# Shaping a Minibinder for an AraC Effector-Binding Domain

Our target is an AraC effector-binding domain-containing protein from Paenibacillus, possibly just one domain of it.

Target sequence: MLVEGQVRVLELPEMKLVGLSITSSFVGHDPERVEAMKQEFNRRKDEISHIIHAERYLSPHFSTENLFTYMICMEVEELTNVPEGMLGFAIPAHQYAHVRSKGDPYDELHSYVRNNDLQSNDRALAIEIYQFANPTWPDEVDVYIPLR

The starting minibinder has 93 residues: MDELKELLRRFEESEDDEEKLLEVLEEILEYFEEEGILDIDNIENLSDEDYDEIIEKAFKKYGKNIEVEDILHVLSYINVVEVYEELKRRRRR

Computed backbone of the complex, before any changes:
């Protein structure tokens, strides 16, 4: 059920992911590298075995002032037969603040965390979940930031 | 594998003590170097593609047994100028 613009706190179960990643060693990213990864993902996603939720893809990311890693993955039932050049990994069960908003999802999430005396977990991945039917940021994107 | 998990745990616990943090970081990087994942003498010159390769190698060796966040957290420290200069000093002694 879509609840536009309302931040909620929830727990996601462990998720097993297979996909591609890129890393920059400083703040920001190279749009050309991100676009190339998206194109490769679109060409290769059918190589991934055991896909669940084929209608969506996940973009976990990790960001500090020194390092930015961005990923594009499918959720899978099993981490077997990971294609060459892809990563297979699990994100453990964790608590998140979640929003789907056409405004500024991260500003809304960070304001909520600040205003409710919560703390982001800067040691865990933030997650964006996109629908293949409408992958336009941020229209139908579920955005999750991890909490302590 | 149990050694790496213990090192990562110590790294997390050392966040408030710069001297301990650098000591544990060096031990982790030596572990990765012994496994062929990276070369400590070249960490000051890592390109974005080098980081991608390090991550791929680490996940190929450890991906079912180690959280990606821990690897990324360690790597986020080696790009700090003061950190890699201190690591180089320690290796030259």
């Amino acid at each position: 059920m879509l609840v536009e613009g309302q931040v909620r706190v929830l727990e996601l179960p462990e998720m097993k992911l297979v996909g591609l990643s890129i890393t920059s060693s400083f703040v920001g990213h190279d749009p050309e590298r991100v676009e190339a990864m998206k194109q490769e993902f679109n060409r290769r996603k059918d190589e991934i075995s055991h896909i669940i939720h084929a209608e969506r893809y996940l973009s976990p990311h990790f960001s500090t002032e020194n390092l930015f890693t961005y990923m594009i993955c499918m959720e899978v039932e099993e981490l077997t037969n990971v294609p060459e050049g892809m990563l297979g990994f699990a994100i453990p069960a964790h608590q998140y603040a979640h929003v789907r908003s056409k405004g500024d999802p991260y500003d809304e999430l960070h304001s909520y965390v600040r205003n409710n005396d919560l703390q982001s977990n800067d040691r865990a991945l933030a997650i964006e979940i996109y629908q293949f039917a409408n992958p336009t940021w941020p229209d139908e994107v579920d955005v999750y930031i991890p909490l302590r | 594998m149990d050694e790496l998990k213990e090192l990562l745990r110590r790294f997390e616990e050392s966040e408030d003590d710069e001297e301990k943090l650098l000591e544990v970081l060096e031990e982790i990087l030596e572990y990765f170097e012994e496994e062929g994942i990276l070369d400590i003498d070249n960490i000051e010159n890592l390109s974005d593609e080098d980081y991608d390769e390090i991550i791929e190698k680490a996940f190929k060796k450890y991906g079912k047994n180690i959280e990606v966040e821990d690897i990324l957290h360690v790597l986020s420290y080696i790009n700090v100028v003061e950190v890699y200069e201190e690591l180089k000093r320690r290796r030259r002694r």

Its third helix lies along target strand residues I22 to S24, L87 and F89. Its fourth helix meets target F62, T69 and the R123 to L125 loop. Every structure and binding effect here is computed, with nothing measured.

Each variant makes one or two swaps in the baseline, the best design so far.

## 1. E12→T

Binder E12, in the first helix, forms a salt bridge with target R123. Would you estimate that E12→T strengthens, weakens or preserves binding?

Preserves it, by this estimate. Threonine rests against R123 and hydrogen-bonds to it, perhaps making up for the lost charge pair. The baseline stays.

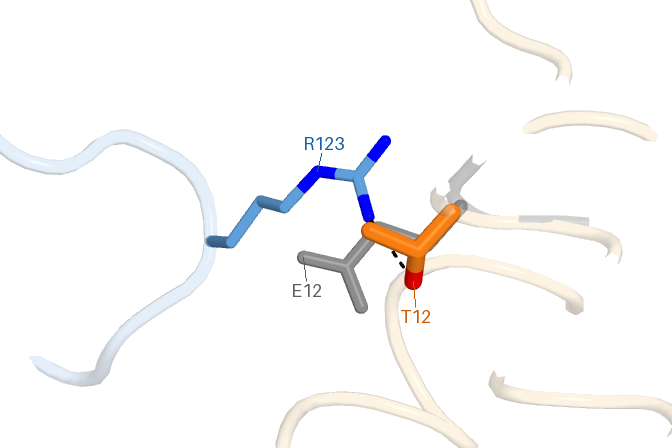
E12→T beside target R123, with the old side chain gray, the new one orange and target residues blue. In every panel, a dashed line is a polar contact in that particular model; the text counts only contacts that most of the models share.

## 2. F59→I and E69→Q

Binder F59, in the third helix, touches target L87 and F89. E69, in the fourth, meets target R123, A124 and L125. How does the design compare after F59→I and E69→Q?

It is predicted to outperform the baseline by far. Isoleucine keeps both hydrophobic partners, while glutamine settles against target P92 and A124. A smaller side chain and a neutral amide may suit these nonpolar surfaces, though this variant cannot divide the credit. Both swaps carry forward.

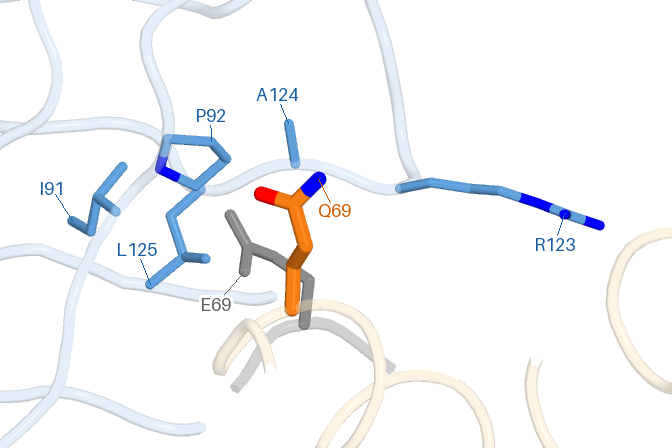
E69→Q with target P92, R123, A124 and L125.

## 3. E15→A

Binder loop residue E15 leans on target R123 and forms a salt bridge with it. With E15→A, would you expect a stronger or weaker binder?

Neither; predicted binding is comparable. Alanine makes no lasting target contact, so this bridge seems dispensable, although one regained between binder D48 and target R33 may compensate. We keep E15.

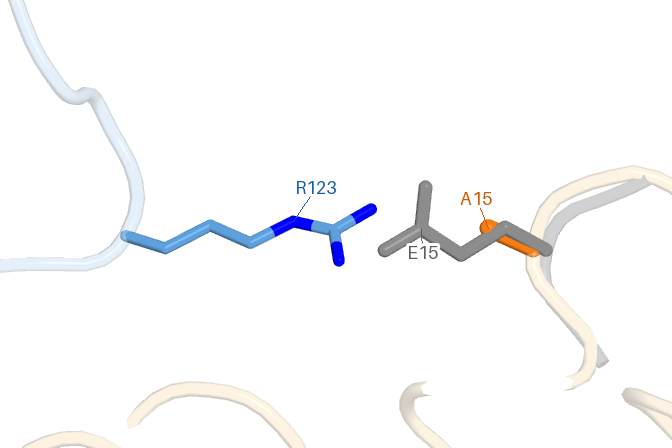
E15→A beside target R123.

## 4. Q69→E

Binder Q69 sits against target P92 and A124. Does Q69→E strengthen, weaken or preserve binding?

Weakens it, by this estimate. Glutamate touches the same residues, while binder E15 loosens its contact with target R123. The two side chains have similar shapes, so the likely cost is a charge held against a nonpolar surface. Q69 stays.

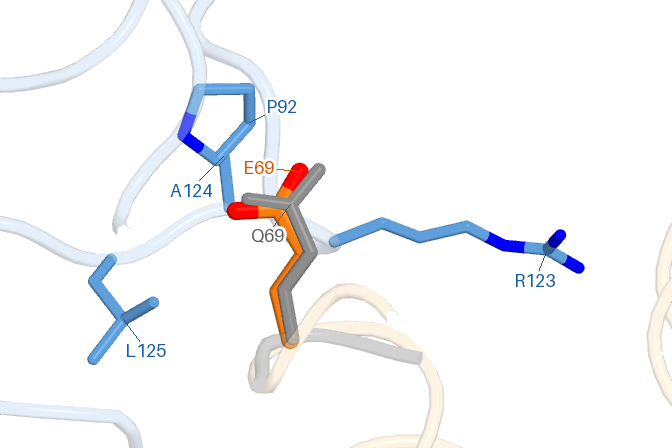
Q69→E with target P92, A124 and their neighbors.

## 5. D48→E and L72→M

Binder D48, in the third helix, hydrogen-bonds to target S24 and S25. L72, in the fourth, rests on target F62 and T69. How do D48→E and L72→M fare together?

The variant probably falls far below the baseline. Glutamate keeps its bonds, reaches target G28 and H29, and forms a salt bridge with target R33. Methionine keeps leucine's partners. However, binder Y51, D52 and S76 give up contacts. Longer side chains may disturb the fit, but we cannot blame either alone. Neither is kept.

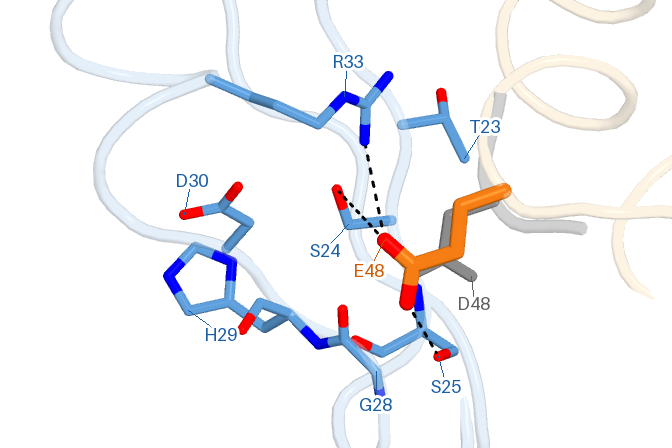
D48→E with target S24, S25, G28, H29 and R33.

## 6. N79→A

Binder N79, in the fourth helix, now only grazes target S25 and N66. Would N79→A make a stronger or weaker binder?

Stronger, the prediction says. Alanine nestles against target L67, and binder D48 draws closer to target S25 and G28. A methyl group plausibly suits the leucine better than an underused amide, and alanine also favors helices. This becomes the baseline.

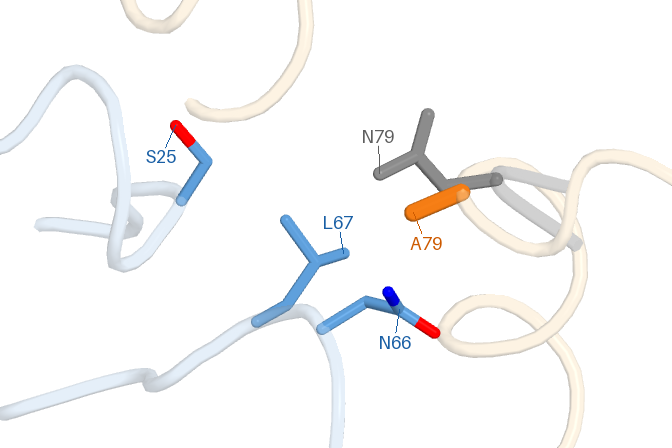
N79→A with target S25, N66 and L67.

## 7. K64→N

Binder loop residue K64 lies against target L79 and hydrogen-bonds to its backbone. What is your estimate for K64→N: binding strengthened, weakened or preserved?

Greatly weakened, by this estimate. Asparagine hardly reaches L79, the hydrogen bond disappears, and binder I59 loses target F89. In this baseline, lysine's length may help hold the neighboring contacts in place. We keep K64.

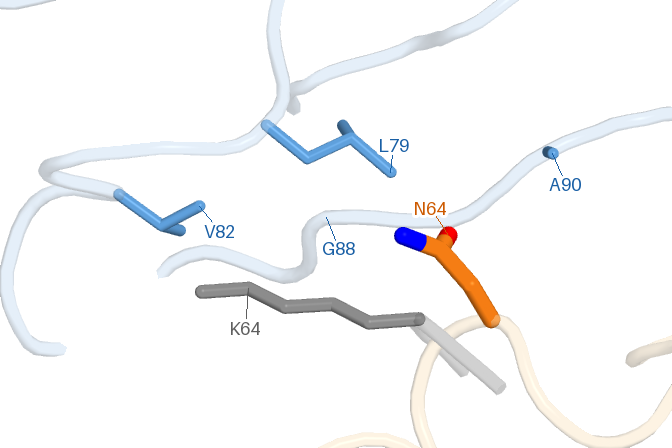
K64→N with target L79, V82, G88 and A90.

## 8. I55→S and A79→S

Binder I55, in the third helix, covers target T23, and A79 touches target L67. How would you rate I55→S with A79→S against the baseline?

It probably underperforms by a wide margin. S55 still touches T23 and adds a hydrogen bond, while S79 only brushes target N66 and L67. Lost nonpolar contact likely outweighs the new bond, though each swap's share is unknown. Both are dropped.

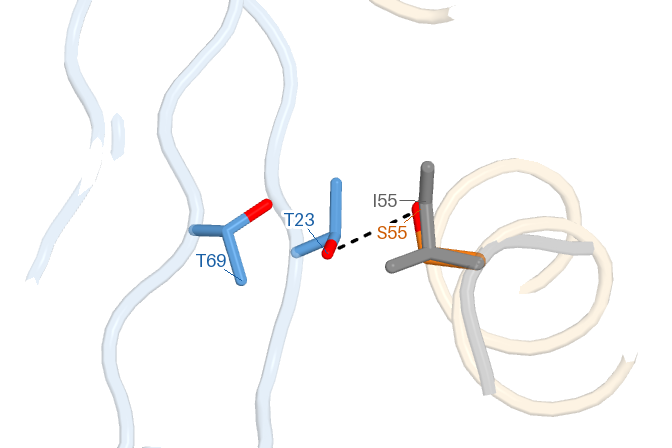
I55→S with target T23 and T69.

## 9. E67→Y

Binder loop residue E67 touches target P92. If we make E67→Y, is the binder stronger or weaker?

Predicted to be stronger. Tyrosine spreads across target A90, I91, P92 and E14, and hydrogen-bonds to that glutamate. Next door, binder V68 gains a backbone hydrogen bond with target A90. The ring likely covers nonpolar surface while its hydroxyl serves the polar edge. Y67 joins the baseline.

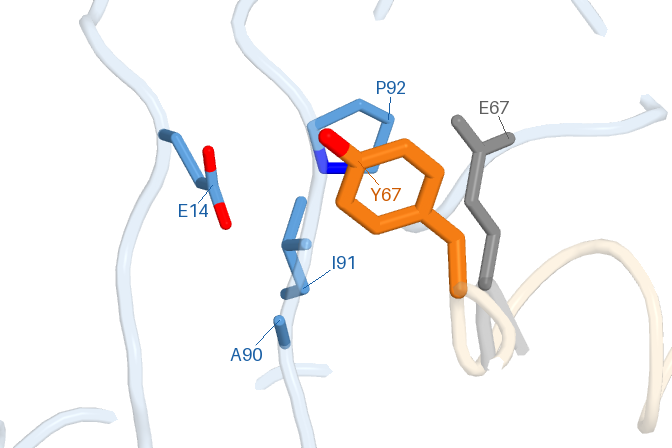
E67→Y with target E14, A90, I91 and P92.

## 10. E19→K and K64→N

Binder E19, in the second helix, has no lasting target contact, while K64 still bonds to the backbone of target L79. Do E19→K and K64→N together strengthen, weaken or preserve binding?

They preserve it, by this estimate. K19 stays off the target, and N64 touches L79 without the hydrogen bond. Why is asparagine tolerated now? Y67 may steady the loop, or K19 may help indirectly; this variant cannot tell us which. The baseline stands.

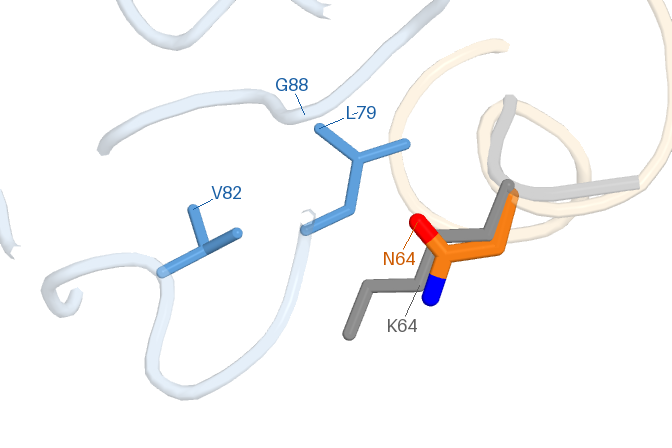
K64→N with target L79, V82 and G88.

## 11. G63→A and V68→M

Binder loop residue G63 skims target G88, F89 and A90. V68, in the fourth helix, touches target F89 and L125 and bonds to the A90 backbone. How does G63→A with V68→M compare?

It probably underperforms the baseline. Alanine adds no firm contact. Methionine keeps valine's partners and reaches target M71, but binder I59 loses target F89. Extra bulk from either swap may crowd this patch. We keep neither.

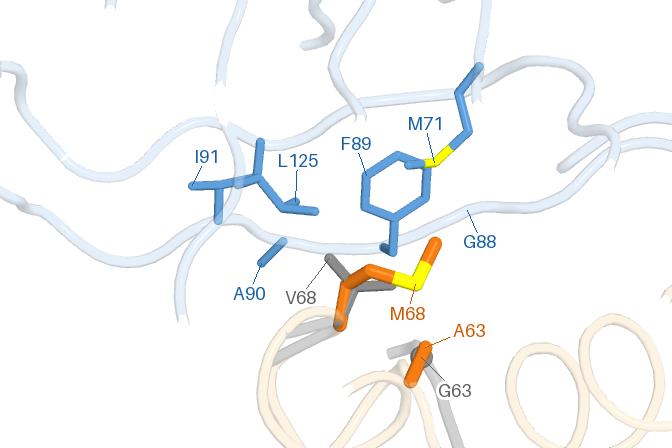
V68→M and G63→A with target M71, F89, A90 and L125.

## 12. I59→F

Binder I59 sits against target L87 and F89. Would you call the binder stronger or weaker after I59→F?

Weaker, as modelled. Phenylalanine touches the same residues, but binder K64 loses its hydrogen bond to target L79. The larger ring may push the adjacent loop out of place. This suggests that isoleucine contributed to the gain in variant 2, and it stays.

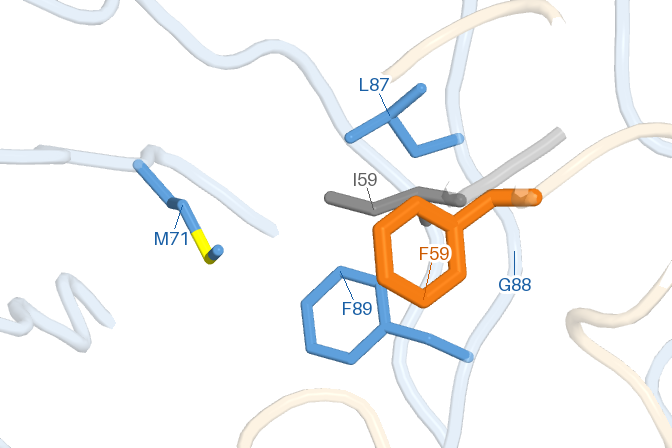
I59→F with target M71, L87, G88 and F89.

## 13. E15→D

Binder E15 still forms its salt bridge with target R123. Will E15→D strengthen, weaken or preserve binding?

Preserve it, by this estimate. Aspartate keeps the bridge and lies against the arginine. Since alanine was tolerated too, this position appears undemanding. The baseline is unchanged.

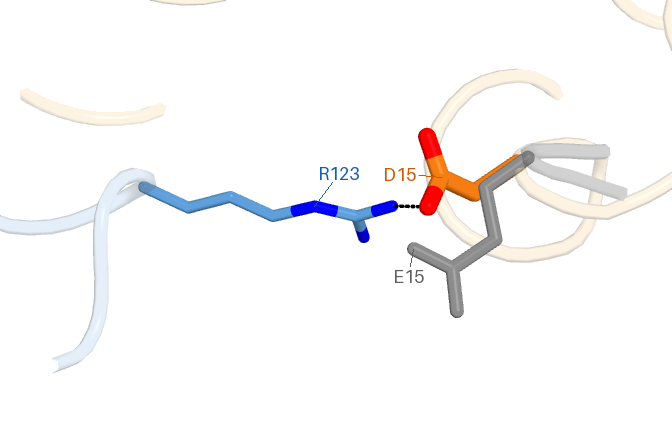
E15→D beside target R123.

## 14. I59→F and G63→A

Binder I59 contacts target L87 and F89, with G63 passing lightly over target G88 to A90. How do I59→F and G63→A together measure up?

They probably leave the design far behind the baseline. A63 now touches F89, while F59 trades that partner for target M71. Binder K64 lets go of target L79, and Y67 loses some contact with target E14. The predicted drop exceeds that for I59→F alone, suggesting that alanine adds crowding or restricts the loop. Both are discarded.

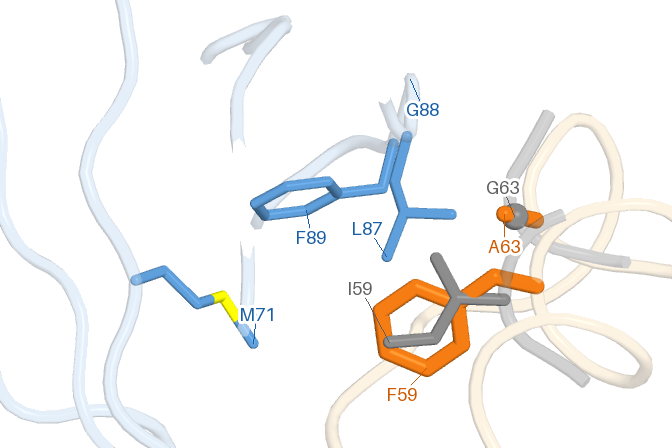
I59→F and G63→A with target M71, L87, G88 and F89.

## 15. D48→N and Y51→N

Binder D48 hydrogen-bonds to target S25 and forms a salt bridge with target R33. Y51, one helical turn along, lies over target S25 and L67. Stronger or weaker with D48→N and Y51→N?

Far weaker in the prediction, which cannot place the binder reliably, so no new contacts can be described. Losing the charge, the aromatic ring or both may unseat this end of the helix. Neither swap is kept.

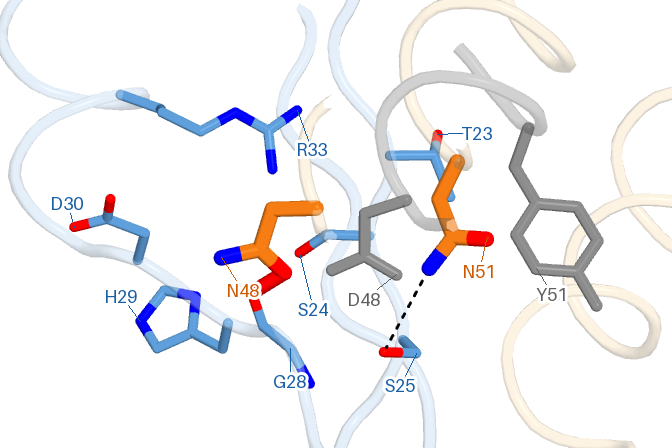
D48→N and Y51→N with target S24, S25, R33 and nearby residues.

## What does this target want?

The best design overall is variant 9, carrying F59→I, E67→Y, E69→Q and N79→A. It is predicted to bind far better than the start, with a confidently modelled interface.

Final sequence: MDELKELLRRFEESEDDEEKLLEVLEEILEYFEEEGILDIDNIENLSDEDYDEIIEKAIKKYGKNIYVQDILHVLSYIAVVEVYEELKRRRRR

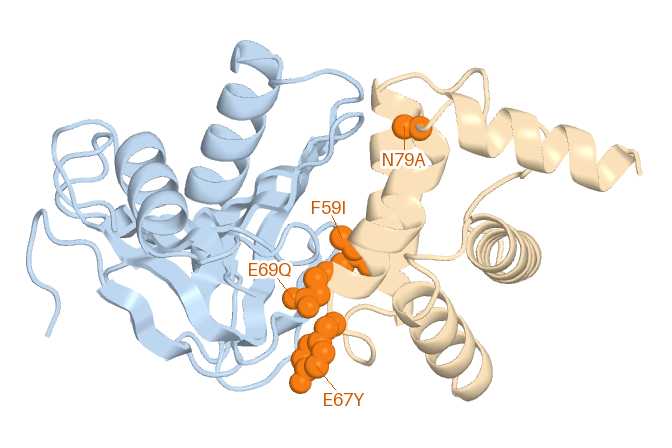
The final complex, with the target pale blue, the binder pale orange and side chains that differ from the start as orange spheres.

The predictions favor isoleucine at binder position 59 against target L87 and F89, and tyrosine at 67 across target A90 to P92, bonded to target E14. They prefer neutral glutamine at 69 beside target P92 and A124, and small, nonpolar alanine at 79 against target L67.

They also favor retaining binder D48 and Y51 near target S25, nonpolar I55, V68 and L72, and a compact G63, though these were tested only in paired swaps. Lysine is the safer choice at binder position 64, where its value depends on context. Binder positions 12 and 15, facing target R123, each tolerated losing their charge.

The predictions discourage extra bulk around target F89, a negative charge at binder position 69, and serines together at 55 and 79. A new contact alone is no guarantee of better predicted binding, so always ask what happens to its neighbors.